# Substitutions in a minibinder against a winged helix-turn-helix regulator

The target is a winged helix-turn-helix transcriptional regulator from Gemmatimonadota.

Target sequence: MSGVPVESESPHVKETARMLRCLGHPVRLCILDLLERRGELTVGEIHDALDLEQAAASQHLNLMRDRGILARRKEGVNAYYRIGDDRALKVLACIRSGQP

Starting binder sequence: SKEERKRIFRKMYEILAALFEILTTAKEIVEEEIKRAEKRGDEKTKEILERLLKNLNKGGFRILSATIALNKLEEEEEEQ

This is the structural model for those sequences.
């Protein structure tokens, strides 16, 4: 008898692992921080604010949306992104409050 | 083998995630106990719990830093 019960038999832990894997990237953390501060932004606003090429920003945003971290809505020709998962806010809190 | 290495990386992420979830639960419990200590005027307990919360936040930052390092290592392995 032995393993850590949380490790392998919890669907919750596996979901958290996918979220952490996605958010364990400097650019995606910057996107998360930007959206928390400013709310909802278009792809253009995000890539301009972070000085990213549009294709790179789109790839990060699509991945974060596919993981449920961000939500997207379309209005006309623009796609707007916002934070869509409260658990991502807990990651952000650790960044802001836990830095040495 | 590549499959064995992928399984090891997956387990490392799951361990980090398990640690993060335990830490988050601990933070929530501490936050509730801070509220209770404040309502009853127990400033000594509140101060101790606030220091604990600060350390839990530092732990969360370390778990995230480890995850970033793990992502970078996994990316390097895939490029070889």

All structures and outcomes described here are computational predictions, not measurements.

## Trial 1: T67V

Q: True or false: T67V boosts the starting binder's predicted affinity.

A: True, predicted affinity rises sharply. In the binder's second helix, both threonine and valine rest against target L20. Valine replaces a hydroxyl with a methyl, which probably suits that nonpolar neighbor better. Binder E14 also gains contact with target S8, and binder N57 with target C94. This design becomes the baseline, the best so far, on which further substitutions are made.

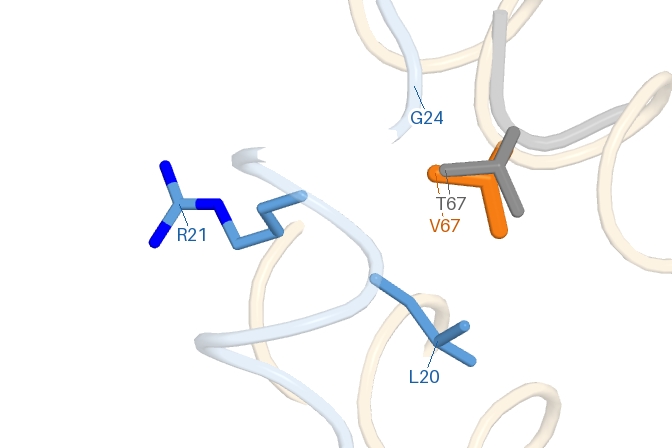
T67V beside target L20, R21 and G24, with the old side chain gray, the new one orange and target residues blue. Here and below, any dashes link polar atoms that lie close in one sampled model; some don't hold up in repeat predictions, and the text doesn't count them.

## Trial 2: E21H and F61D

Q: What do E21H and F61D do to binding?

A: They greatly weaken predicted binding, so the baseline stays. In the first helix, binder E21 touches target H12, V13 and T16, hydrogen bonding to H12 and T16; histidine only grazes H12. In the second, binder F61 lies against target G98, Q99 and P100, whereas aspartate hardly reaches C94 and I95. Either loss could be responsible.

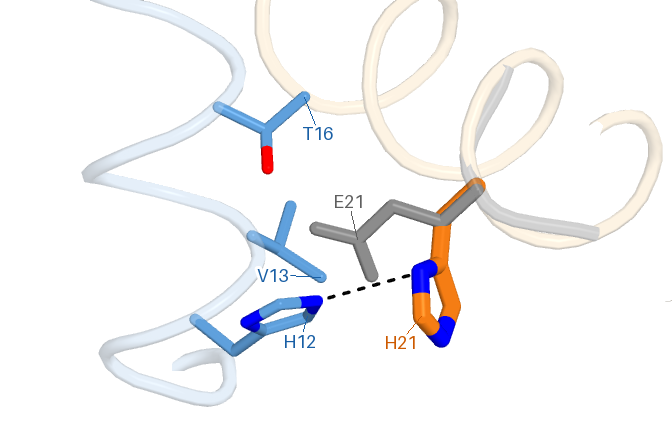
E21H with target H12, V13 and T16.

## Trial 3: A17T and F20L

Q: Is the version with A17T and F20L a better binder than the baseline?

A: No, it is predicted to be far poorer and is dropped. In the baseline's first helix, A17 sits against target T16 and A17, and F20 against target L20, V91 and C94. The variant cannot be placed reliably on the target. Crowding by threonine and loss of the aromatic ring are both possible causes.

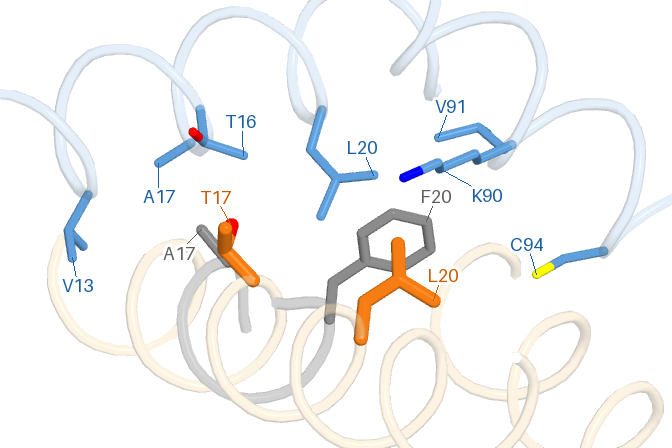
A17T and F20L with target T16, A17, L20, V91 and C94.

## Trial 4: F20D

Q: Suppose F20D is swapped in. Is that an upgrade?

A: No, it is a large predicted downgrade, and binder F20 stays. Its ring spans target L20, V91 and C94, while the aspartate variant has no dependable bound arrangement. A short, charged side chain probably cannot cover this hydrophobic patch and is costly to bury there.

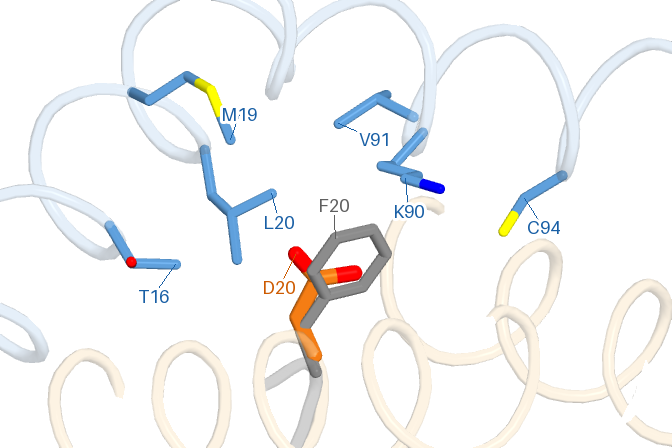
F20D laid onto the earlier design's pose, near target L20, K90, V91 and C94.

## Trial 5: A17L and T24A

Q: Does the variant with A17L and T24A bind more tightly or more loosely than the baseline?

A: Much more loosely, by prediction, so neither is kept. Binder L17 retains contact with target T16 but loses target A17. Further along the first helix, T24 meets target K90, whereas alanine just brushes target C94. The binder shifts, separating its E14 from target S8 and its E21 from target H12. Leucine may be too bulky here, though T24A could contribute.

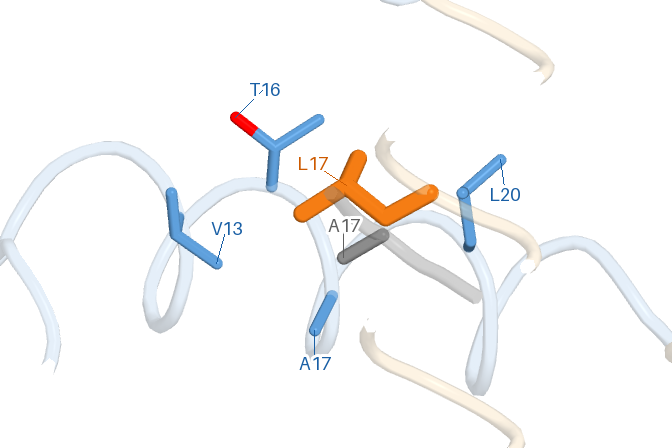
A17L with target V13, T16, A17 and L20.

## Trial 6: F61L and L64I

Q: Are F61L and L64I tolerated without loss of affinity?

A: Yes, computed affinity is about unchanged, and the baseline stays. Binder L61 keeps target G98 and trades Q99 and P100 for I95. One helical turn away, binder I64 keeps target V91 and I95 but loses L29. Binder N57 also leaves target C94. Both new side chains remain hydrophobic, which may explain the tolerance.

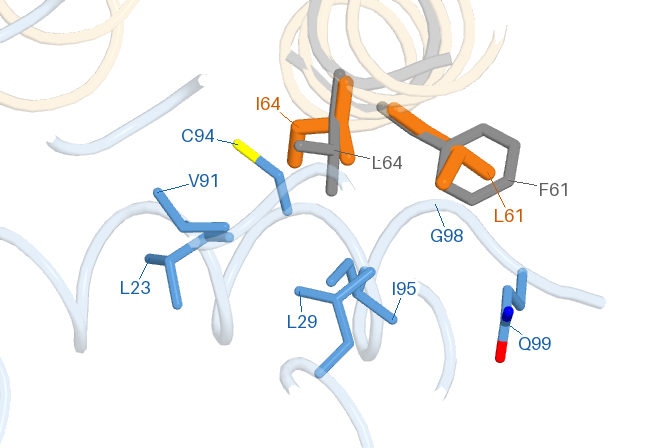
L64I and F61L with target L29, V91, I95, G98 and Q99.

## Trial 7: E14D, E21I and E28D

Q: True or false: E14D, E21I and E28D together boost affinity.

A: True, predicted affinity goes up, and all three first-helix substitutions join the baseline. Binder D14 loses target S8 but adds a salt bridge to its contact with target K14. Binder I21 gives up glutamate's hydrogen bonds while placing a nonpolar surface against the same target H12, V13 and T16. Binder D28 forms a salt bridge with target K90, which E28 only skims.

Elsewhere, binder N57 loses target C94, and binder E74 loses its salt bridge to target R21. The new charge pairs and nonpolar contact may outweigh these losses, but no single substitution can be credited.

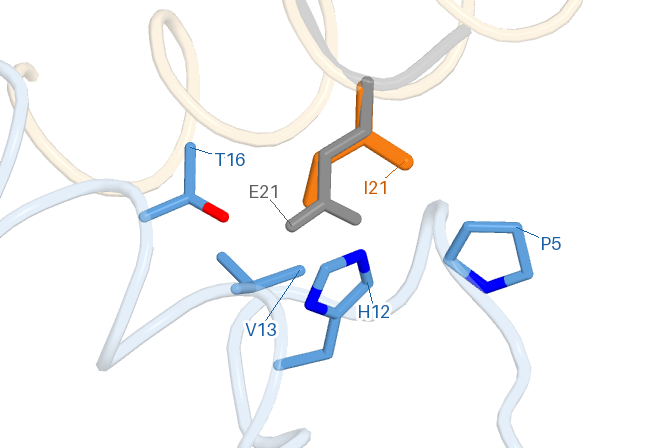
E21I with target P5, H12, V13 and T16.

## Trial 8: N57Y and L64I

Q: What do N57Y and L64I do to binding?

A: They strengthen predicted binding, and both enter the baseline. In the second helix, binder N57 touches only target S97, while tyrosine extends across A93, C94 and S97. Binder I64 again keeps target V91 and I95 and loses L29, and binder F61 gains target I95. The ring's broader coverage is a plausible cause, although this trial does not separate the substitutions.

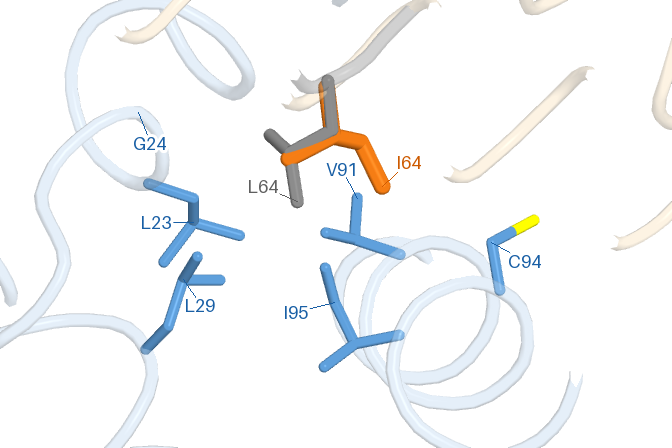
L64I with target L29, V91, C94 and I95.

## Trial 9: D14L, A17S and I29W

Q: Do D14L, A17S and I29W make a better binder than the baseline?

A: No, the modelled binder is poorer, and these first-helix substitutions are dropped. Binder L14 touches target V13 and K14 but cannot form the salt bridge. Binder S17 keeps alanine's contacts and adds a hydrogen bond to the backbone of target A17. Binder I29 meets target M1, whereas tryptophan finds no lasting partner. The losses may outweigh the gains, which include binder K27 reaching target C94.

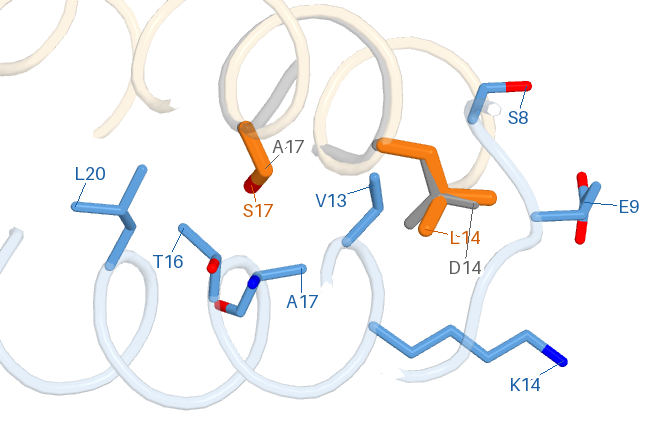
D14L and A17S with target V13, K14, T16 and A17.

## Trial 10: Y13R

Q: Suppose Y13R is introduced. Would that be an upgrade for binding?

A: No, it is a predicted downgrade, so binder Y13 stays. Both side chains reach from the first helix to lie against target R21. Tyrosine offers a neutral ring, whereas arginine brings a second positive charge close, probably causing repulsion.

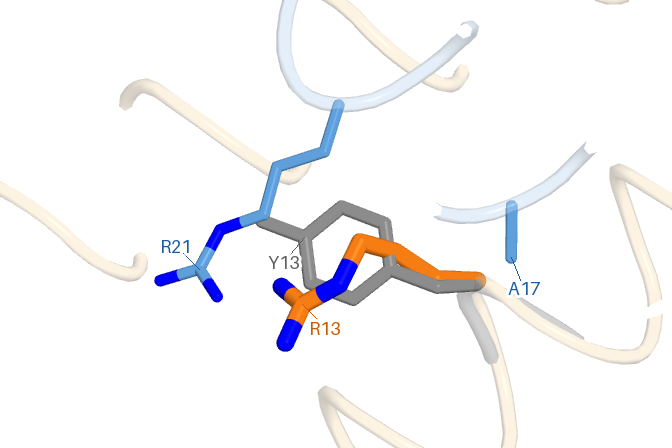
Y13R with target A17 and R21.

## Trial 11: F61L

Q: With F61L alone, is binding tighter or looser than the baseline's?

A: It is predicted to be looser, and binder F61 stays. Phenylalanine covers target I95, G98, Q99 and P100; leucine retains only I95, and binder K58 loses target G98. The ring's reach seems to matter here. In trial 6, where the paired substitution is neutral, the baseline differs and leucine still meets G98, which may account for the contrast.

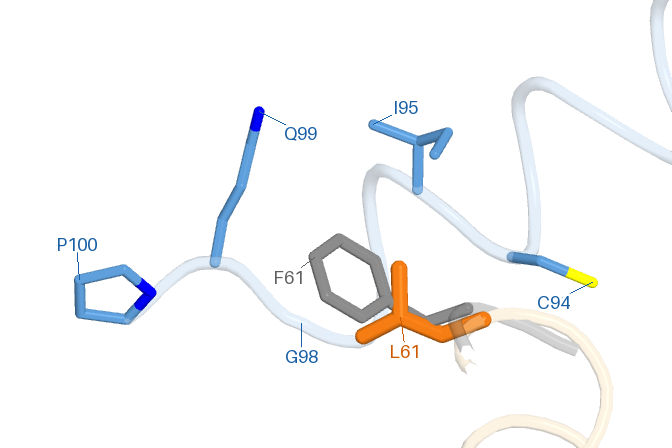
F61L with target I95, G98, Q99 and P100.

## Trial 12: F9Y, K39E and K58R

Q: Are F9Y, K39E and K58R tolerated without loss of affinity?

A: Yes, expected affinity holds steady, and the baseline is unchanged. Binder positions 9 and 39, in the first helix, have no persistent target contact before or after. In the second helix, R58 touches target G98 as lysine does. Binder D14 gains target S8 without evident benefit.

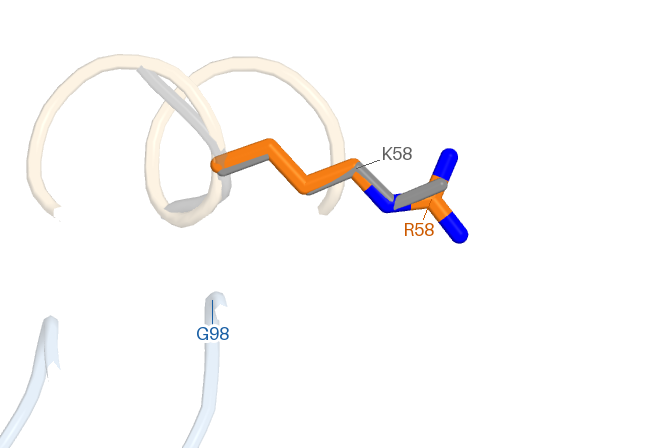
K58R with target G98.

## Trial 13: Y13R and F61L

Q: True or false: combining Y13R and F61L boosts affinity.

A: False; predicted affinity falls steeply, and neither is kept. Binder R13 puts like charge beside target R21, binder L61 loses target G98, Q99 and P100, and binder K58 leaves G98. Each substitution is unfavorable alone on this baseline, and their costs appear to accumulate.

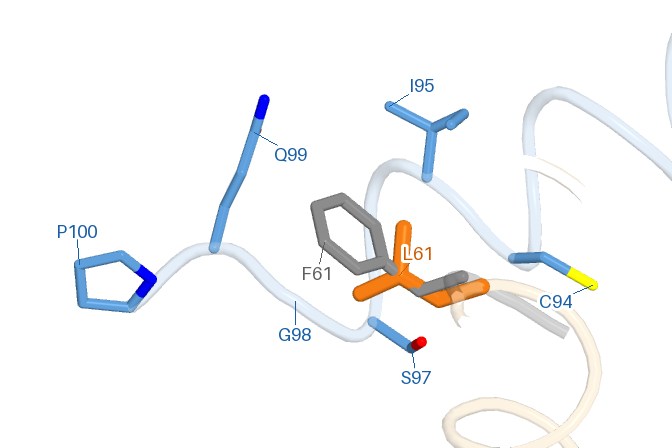
F61L with target C94, I95, S97, G98, Q99 and P100.

## Trial 14: Y57E

Q: What does Y57E do to binding?

A: It weakens modelled binding, so binder Y57 stays. Glutamate keeps target S97 but loses A93 and C94. Nearby, binder K58 loses target G98, and binder F61 loses target P100. Like asparagine, glutamate meets only S97, supporting the idea that tyrosine's broad ring is useful here.

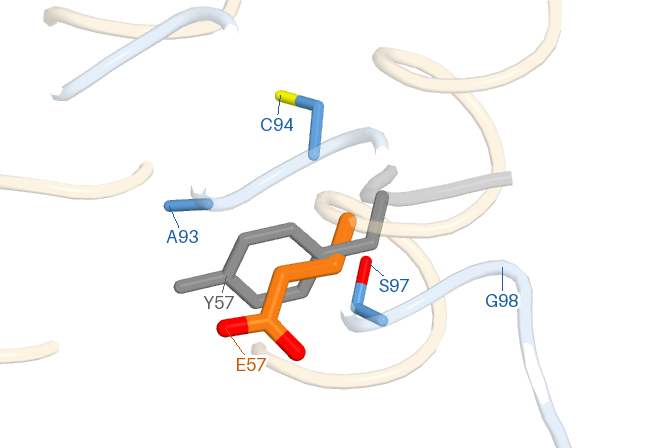
Y57E with target A93, C94, S97 and G98.

## Trial 15: Y13R and I34V

Q: Is the version with Y13R and I34V a better binder than the baseline?

A: No, it is predicted to be much poorer and is set aside. Binder R13 again faces the positive charge of target R21. Binder N71 gains a contact with R21, but binder K58 loses target G98, and binder F61 loses target Q99 and P100. First-helix position 34 has no stable target contact with either side chain, so the contacts leave unclear how I34V might deepen the loss seen with Y13R alone.

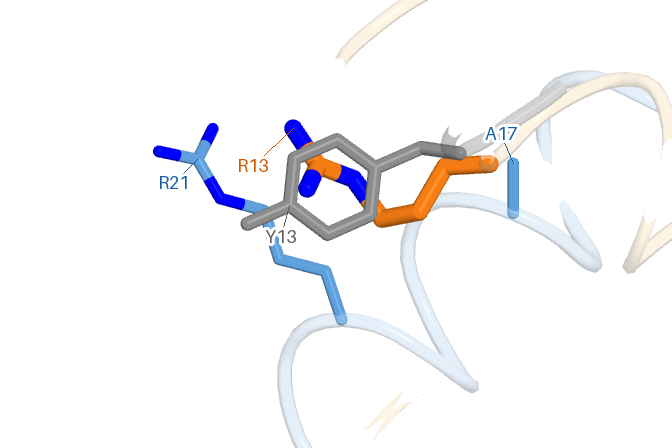
Y13R beside target A17 and R21.

## Trial 16: I21L

Q: Suppose I21L is swapped in. Is that an upgrade?

A: No, the prediction is more of a wash, and binder I21 stays. Leucine meets target H12, V13 and T16 just as isoleucine does, suggesting that this patch accepts either nonpolar shape.

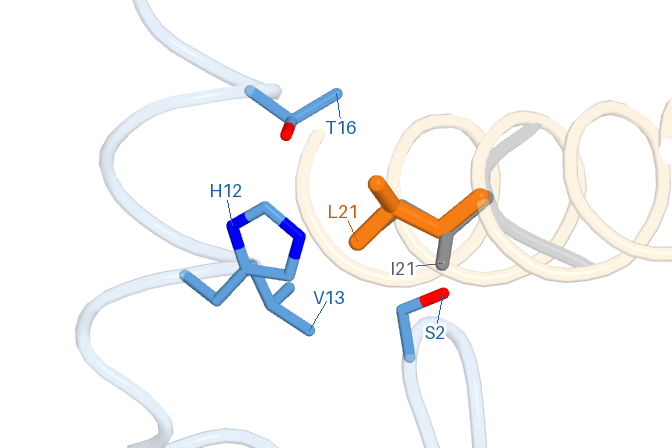
I21L with target S2, H12, V13 and T16.

## Trial 17: K39E and L70I

Q: Does the variant with K39E and L70I bind more tightly or more loosely than the baseline?

A: Neither; it is predicted to bind about as well, and the baseline stands. Binder position 39 in the first helix and position 70 in the second make no sustained target contact in either form, which probably explains the level result.

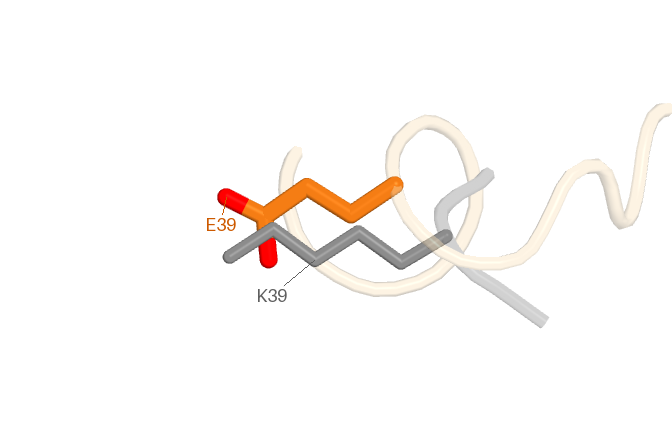
K39E, with no target residue close enough to be drawn.

## The final design and what this target wants

The best design is the one from trial 8, carrying E14D, E21I, E28D, N57Y, L64I and T67V. It is predicted to bind far better than the starting design, and its interface is modelled with confidence.

Final binder sequence: SKEERKRIFRKMYDILAALFIILTTAKDIVEEEIKRAEKRGDEKTKEILERLLKNLYKGGFRIISAVIALNKLEEEEEEQ

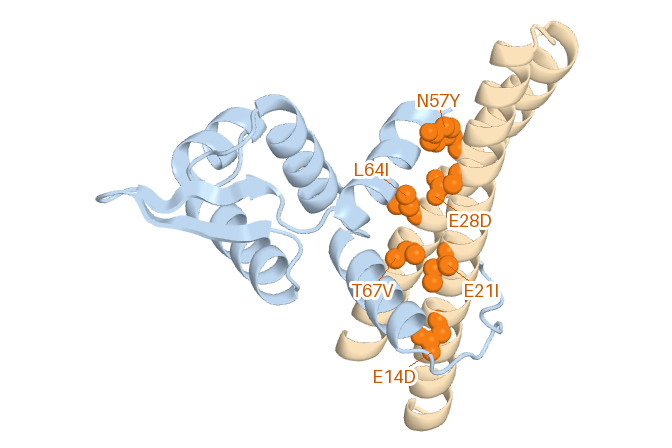
The whole final complex, with the target pale blue, the binder pale orange and side chains that differ from the start as orange spheres.

The predictions favor nonpolar cover for target L20, V91, C94 and I95, supplied by binder F20, I64 and V67. Valine in place of threonine at 67 is the only gain traced to a single substitution, while isoleucine at 64 has no demonstrated advantage over leucine. They also favor aromatic rings at binder 57 and 61, which spread across the target from A93 to P100, and tyrosine over arginine at 13, beside target R21.

Along the binder's first helix, isoleucine and leucine serve about equally at 21, against target H12, V13 and T16. A small alanine is the safest choice at 17, although every replacement is tested alongside other substitutions. Aspartates at 14 and 28 belong to a favorable combination, but only the salt bridge from binder D14 to target K14 persists in the final model.

The predictions argue against an acidic side chain in place of binder F20 or Y57, and probably F61, against positive charge at 13, and against shrinking F61 to leucine in the final design. The substitutions tried at binder 9, 39 and 70, which lack steady target contacts, bring no predicted gain.